# A minibinder against a DUF722 domain-containing protein

The target was a DUF722 domain-containing protein from Lactobacillales.

Target sequence: MASKDFKRVEQLLEDYPKLDSEIKKRRLALLYPVREYDENIGGSKSQSNTSLAENFVVTLDQDRRLARLEEQKFIIEEVLKKLHEDDYSVIKLYYFEKPRTLTWDGIAMATRNSRSRCFEVRKTVVEEIGRKLGELD

Starting binder: SPRRRRLLAEQAEKREKILAQVRKMRRQAAQDPDPEGEMAKADEWERAALAKLREIYDRKLAQ

Structure prediction before any mutation:
């Protein structure tokens, strides 16, 4: 796996705790698409043809972003749910808990793993997520 | 760049969805009691949608 692609998947893992909130925000934007950009939104029957066209395009953009986020969530969760409890704890301590206060030695001690095993867990998880996303051909 | 190619492909895909919607609007306009007026609305809608799409992707490509 290329270093750039590995770091990209690591960023997805670091952002994972916020992913449900981001998905909820995008779903709400699809239900209420025009609150931000049309001065005539206040229930006026004079919503312009231009406004309707612009709303259509904004909705297309938000639908694609939502589908991508849901795909990322599904793939991350499929990989994480197959992990043994100790391996999941390595991922949780390194990626999901902020601020990160443990070194890799500290994570190894807390999860009762060798440092080498913790690196193997990280590599395996990141690479499997990347493979499933199809970003790393 | 791979990011630029991806964004341009997304833009092209969304342009096709806009054009599909315009074709639907034109079919409906042809059946309207005032077909010339409804065709003009479809043309205005098309121009506004394509302009908005370009604005969004020009901004993304500048980042």
């Amino acid at each position: 796996m290329a270093s750039k692609d590995f770091k990209r998947v690591e960023q997805l893992l670091e952002d994972y705790p916020k992913l449900d909130s981001e998905i909820k925000k995008r779903r709400l934007a699809l239900l209420y698409p025009v609150r931000e950009y049309d001065e005539n939104i206040g229930g006026s029957k004079s919503q312009s043809n231009t406004s309707l066209a612009e709303n259509f395009v904004v909705t297309l953009d938000q639908d694609r972003r939502l589908a991508r986020l849901e795909e990322q969530k599904f793939i991350i969760e499929e990989v994480l749910k197959k992990l043994h409890e100790d391996d999941y704890s390595v991922i949780k301590l390194y990626y999901f808990e902020k601020p990160r206060t443990l070194t890799w030695d500290g994570i190894a001690m807390a999860t009762r793993n060798s440092r080498s095993r913790c690196f193997e867990v990280r590599k395996t998880v990141v690479e499997e997520i990347g493979r499933k996303l199809g970003e790393l051909d | 760049s791979p990011r630029r190619r991806r964004l341009l492909a997304e833009q092209a895909e969304k342009r096709e969805k806009i054009l599909a919607q315009v074709r639907k609007m034109r079919r409906q306009a042809a059946q309207d009691p005032d077909p010339e007026g409804e065709m003009a609305k479809a043309d205005e809608w098309e121009r506004a949608a394509l302009a908005k799409l370009r604005e969004i992707y020009d901004r993304k490509l500048a980042q």

Every structure here, and every gain, loss or tie, was computed rather than measured.

## The surface around target F56 and V57

Binder mutations Q21→K and K52→E: probable impairment of predicted binding, relative to the starting design. Q21, in helix 1, had rested on target F56, and K52, in helix 2, on target E54 and V57. The variant could not be placed reliably. A glutamate beside target E54 may have been repelled, but neither mutation was tested alone. The starting design remained the incumbent, to be replaced only by a variant that ranked higher.

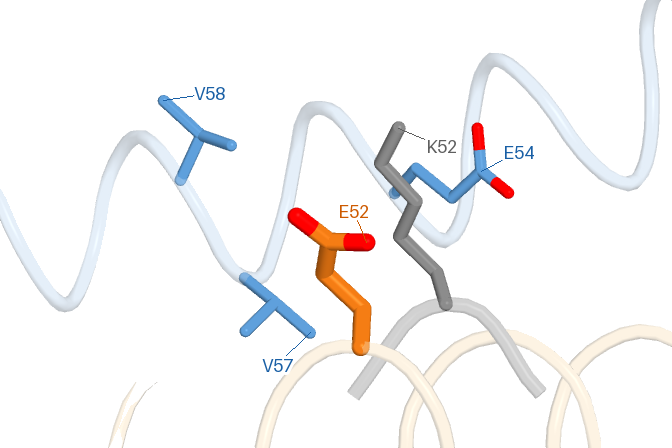
K52→E beside target E54, V57 and V58, with the old side chain gray, the new one orange and target residues blue. Only one of the repeated predictions is pictured each time, with dashes for its possible hydrogen bonds; a bond that most other predictions lack is treated as absent in the text.

Once W45→F and A49→G were made, the binder was predicted to grip more loosely than the incumbent. W45 had covered target N49, A53 and F56, while A49 had grazed target A53 and V57. No dependable binding mode emerged. The smaller ring may have covered less surface, and glycine may have destabilized helix 2.

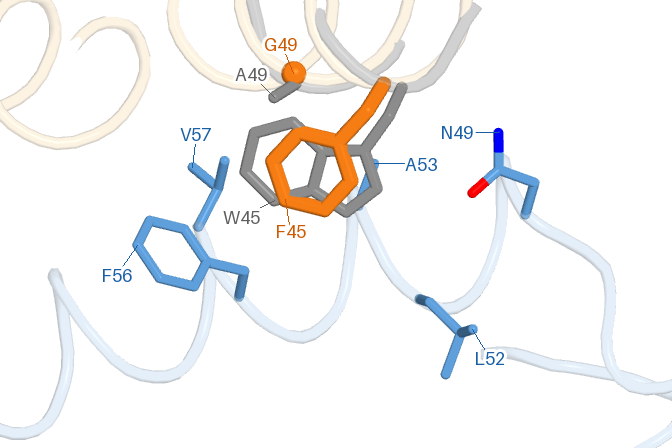
W45→F and A49→G overlaid on the earlier pose, with target N49, L52, A53, F56 and V57.

The variant with K14→G and A49→F was annotated as lowering predicted affinity. K14 had lain against target L60 and formed a salt bridge with target D61. Glycine could supply neither side-chain contact, and phenylalanine may have crowded target A53 and V57, though the variant's position was too uncertain to tell.

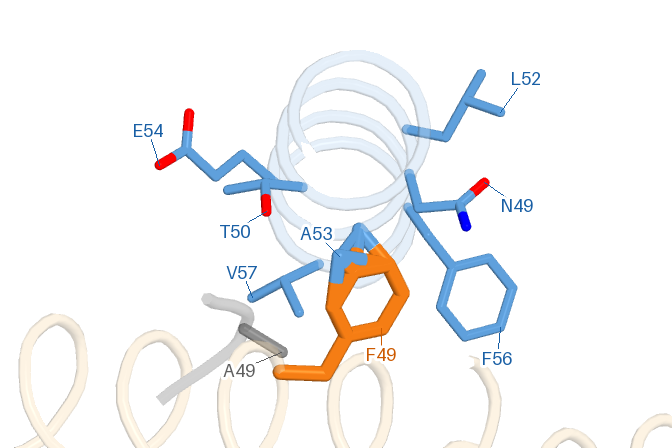
A49→F among target N49, T50, L52, A53, E54, F56 and V57.

## Target R64 and the helix leading to it

E10→R on the binder: probable improvement in predicted binding, and the variant became the incumbent. E10 had formed a salt bridge with target R64. The arginine still leaned on that residue, now setting two positive charges together, and binder R3 also came near the like-charged target R8. These contacts did not explain the gain.

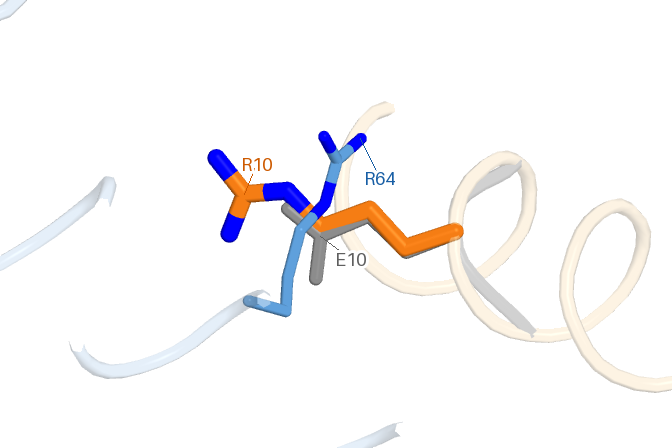
E10→R beside target R64, with the old binder laid onto the new pose.

With R10→E and W45→F in place, the modelled hold was weaker than the incumbent's. R10 had touched target R64, and W45 had spanned target N49, A53 and F56; the variant had no trustworthy placement. It undid the preceding gain while also shrinking the ring, so the cost of phenylalanine itself remained unknown.

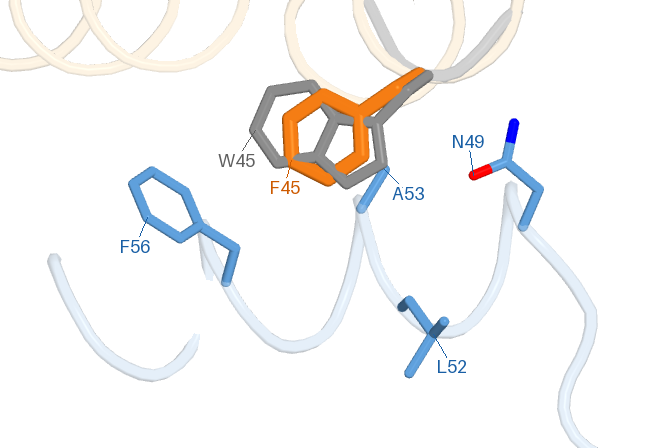
W45→F overlaid on the earlier pose, with target N49, L52, A53 and F56.

The variant carrying Q21→L and I56→L was classed as affinity-lowering in the prediction. L21 met target F56 as the glutamine had, and L56 met target D61 as the isoleucine had. Leucine often suits an aromatic neighbor, and the unchanged partners offered no reason for the decline.

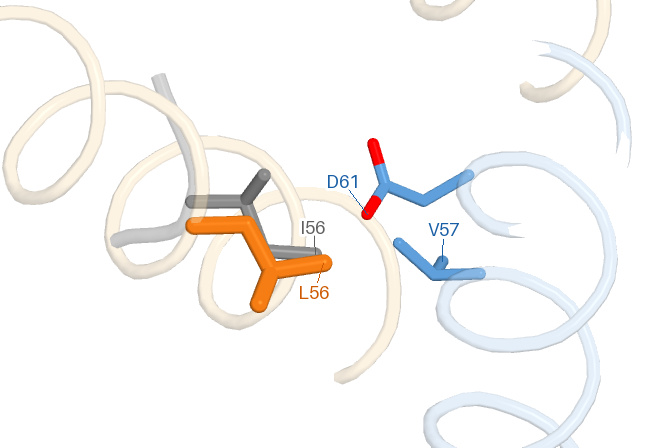
I56→L beside target V57 and D61.

## The ends of the interface and the packing between them

R6→L with K41→N: probable impairment of computed binding. R6 had only brushed target G134, whereas K41, at the opposite end of the interface, had made a backbone hydrogen bond with target N49. The new contacts could not be assigned. Asparagine favors helices less than lysine does and might have disturbed that bond's geometry, but R6→L could also have contributed.

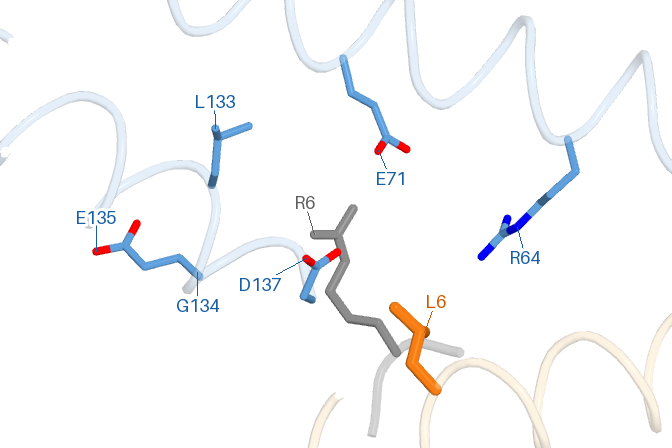
R6→L with target R64, E71, L133, G134, E135 and D137.

After I18→L and Q21→L, the binder was expected to hold less tightly than the incumbent. I18 had fitted against target F56 and V57, and Q21 against target F56. No clear docking arrangement remained. Both variants containing L21 had fallen behind, suggesting that extra hydrophobicity here was not enough, although each carried a second mutation.

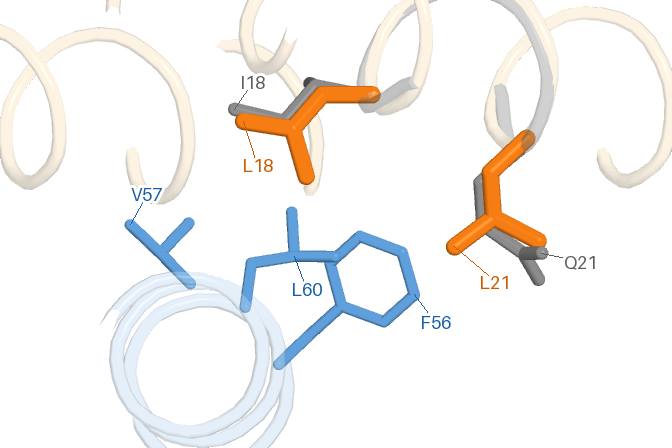
I18→L and Q21→L overlaid on the earlier pose, with target F56, V57 and L60.

The variant with A49→K and I56→V was marked as sharply lowering predicted affinity. A49 had made glancing contact with target A53 and V57, and I56 had rested on target D61. The variant's placement was unresolved. A long, charged lysine plausibly fitted poorly against that nonpolar pair, while the shorter valine may have given up packing.

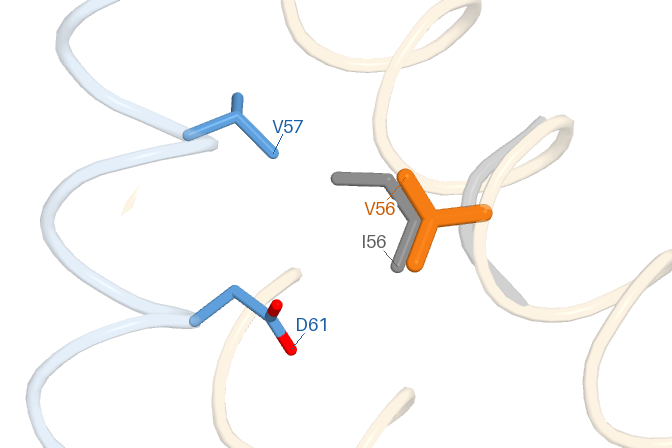
I56→V overlaid on the earlier pose, with target V57 and D61.

R3→K with R6→P: a probable setback for predicted binding. R3 had lain against target R8 despite their like charges, and R6 had skimmed target G134. Neither replacement kept a consistent contact. Proline, lacking a backbone amide hydrogen, may also have distorted the start of helix 1.

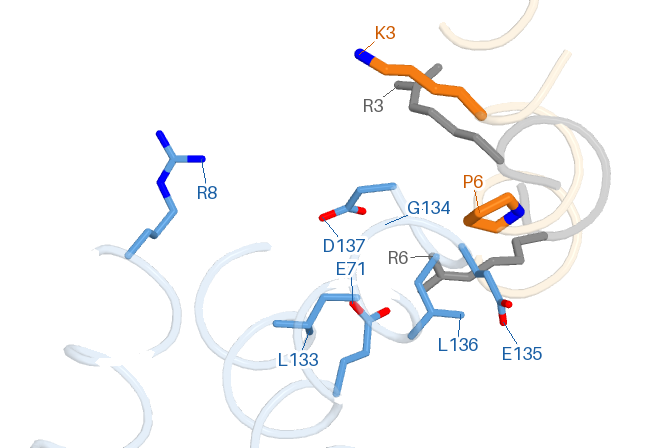
R3→K and R6→P with target R8, E71 and L133 through D137.

## Helix 2 opposite target T50 to V57

Once K52→I and Q63→L were introduced, the predicted grip was far looser than the incumbent's. K52 had stretched across target E54 and V57, and the binder's terminal Q63 had lightly touched target K4 and R8. The variant found no convincing position. Lysine's flexible stem and positive tip may have suited that mixed nonpolar and acidic site better than isoleucine, though the mutations were not separated.

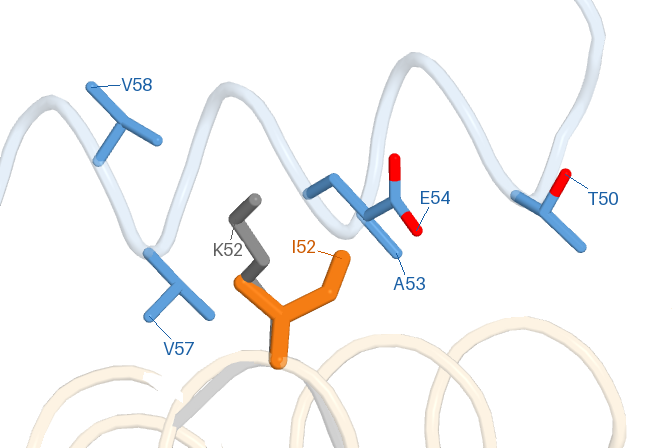
K52→I overlaid on the earlier pose, with target T50, A53, E54, V57 and V58.

Variant A48→W was annotated as strongly affinity-lowering in the prediction. A48 had sat against target T50, and this mutation alone left the complex without a reliable arrangement. The likeliest reading was that a space suited to a methyl group could not take an indole ring.

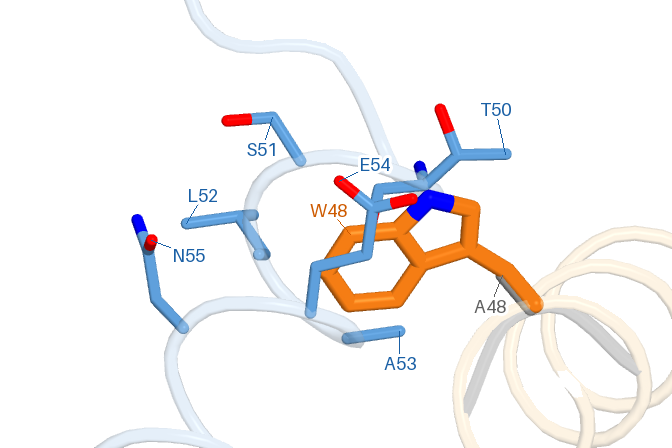
A48→W overlaid on the earlier pose, with target T50 through N55.

A49→Q with K52→R: probable severe impairment of modelled binding. A49 had just reached target A53 and V57, next to K52 on target E54 and V57, and the variant could not be positioned with confidence. Arginine preserved the charge, so suspicion fell on the added bulk at position 49, but arginine's broader tip may also have mattered.

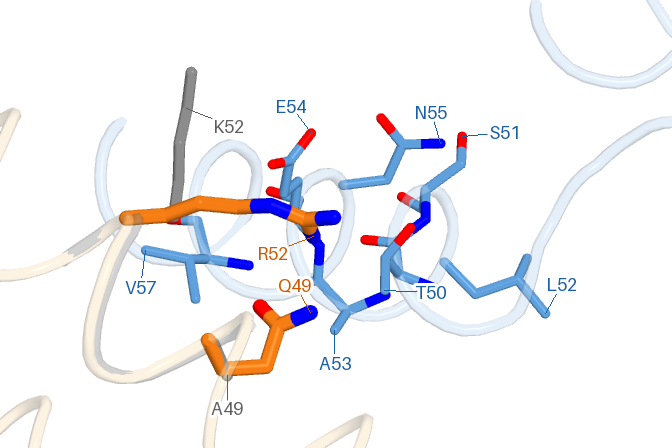
A49→Q and K52→R overlaid on the earlier pose, with target T50 through N55 and V57.

## The target helix from A53 to R64

With K14→L and K41→E made, the binder was predicted to grip about as tightly as the incumbent, which was retained. L14 kept the lysine's contacts with target L60 and R64 and touched target D61 without the salt bridge. E41 preserved the backbone hydrogen bond with target N49. Elsewhere, binder Y57 gained a hydrogen bond to target D61, while binder I56 left that residue, E44 lost its hydrogen bond to target N49, and R3 moved away from target R8. Gains and losses may have cancelled.

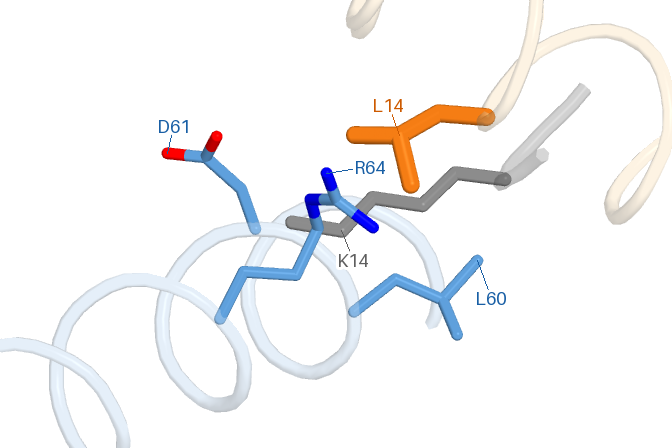
K14→L beside target L60, D61 and R64.

The variant with R10→A and K14→L was annotated as enhancing predicted affinity, and both mutations were carried forward. A10 still touched target R64, without the like charge. L14 lay against target L60 and R64, giving up the salt bridge to target D61. Near the binder's N-terminus, P2 now met target L136, and R6 rested on target R68 and formed a salt bridge with target E135. Less positive charge near target R64 may have helped helix 1 settle, but neither mutation could be credited alone.

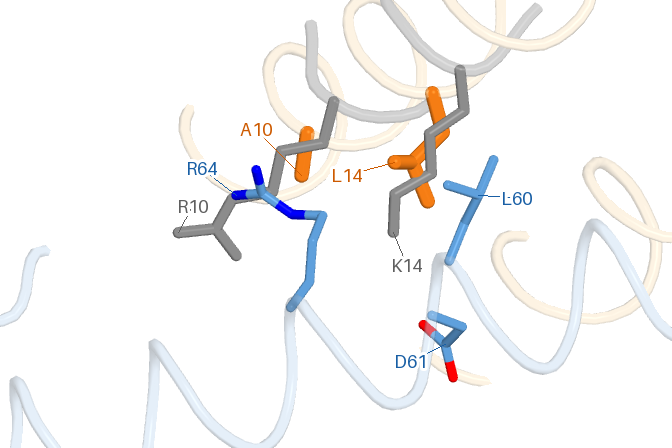
R10→A and K14→L beside target L60, D61 and R64.

A10→E with P35→A: probable improvement in predicted binding, making this variant the incumbent. E10 kept alanine's contact with target R64 and added a salt bridge, while binder E13 lost its own bridge to that arginine and binder K60 approached the like-charged target R65. Position 35 had no lasting target contact before or after, though alanine may have steadied helix 2. Because arginine had earlier beaten glutamate at position 10, any benefit of E10 probably depended on its surroundings.

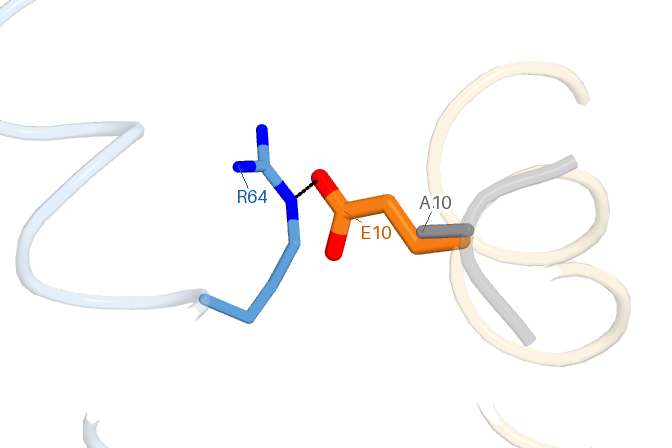
A10→E beside target R64.

Once A49→L was made, the binder was expected to hold far more loosely than the incumbent. Alanine had scarcely touched target A53 and V57, yet with leucine no credible complex formed. That light contact probably marked a tight space rather than a cavity to fill, consistent with the declines of the variants carrying phenylalanine, lysine or glutamine there. The glycine variant needed another explanation, such as helix flexibility or its accompanying W45→F.

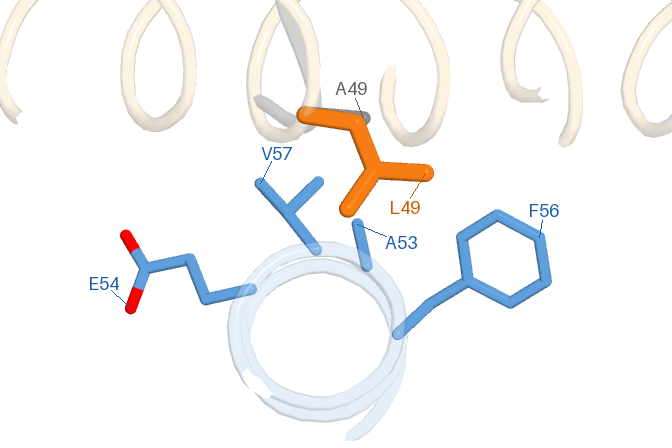
A49→L overlaid on the earlier pose, with target A53, E54, F56 and V57.

## The whole interface

The best design combined K14→L and P35→A, with position 10 back at its original glutamate. It ranked far above the start, and its interface was predicted with confidence.

Final binder: SPRRRRLLAEQAELREKILAQVRKMRRQAAQDPDAEGEMAKADEWERAALAKLREIYDRKLAQ

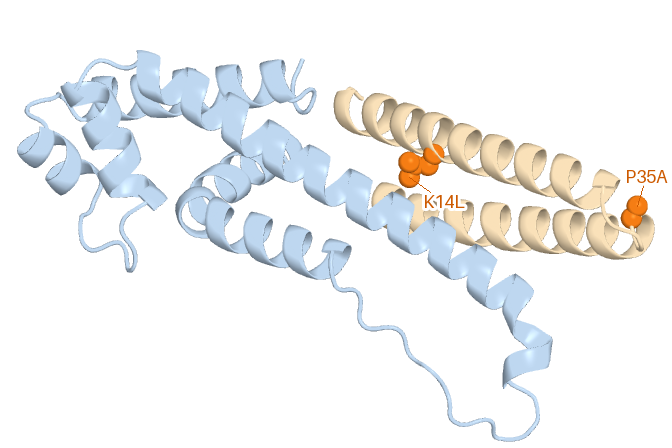
The final complex, with the target pale blue, the binder pale orange and the side chains changed by K14→L and P35→A as orange spheres.

The predictions favored a binder that covered target A53, F56, V57 and L60 with nonpolar surface. Binder W45 supplied a large aromatic ring, L14, I18 and L53 supplied aliphatic packing, and K17 and Q21 completed the cover. Lysine at binder position 52 spanned target E54 and V57, while binder K41 and E44 hydrogen-bonded to target N49. These positions were changed only in pairs or not at all, so their individual preferences remained tentative.

Around target R64, the favored combination was leucine at binder position 14 and glutamate at 10, although position 10 followed no simple charge rule. Binder R5 and R6 offered positive partners to target D137 and E135, with P2 resting on the same loop.

The clearest predicted preference was for alanine at binder positions 48 and 49, where single bulky replacements caused large losses. The predictions argued against adding bulk there and, less directly, against glycine or proline within the contacting stretches of helix and against replacing W45, Q21 or K52.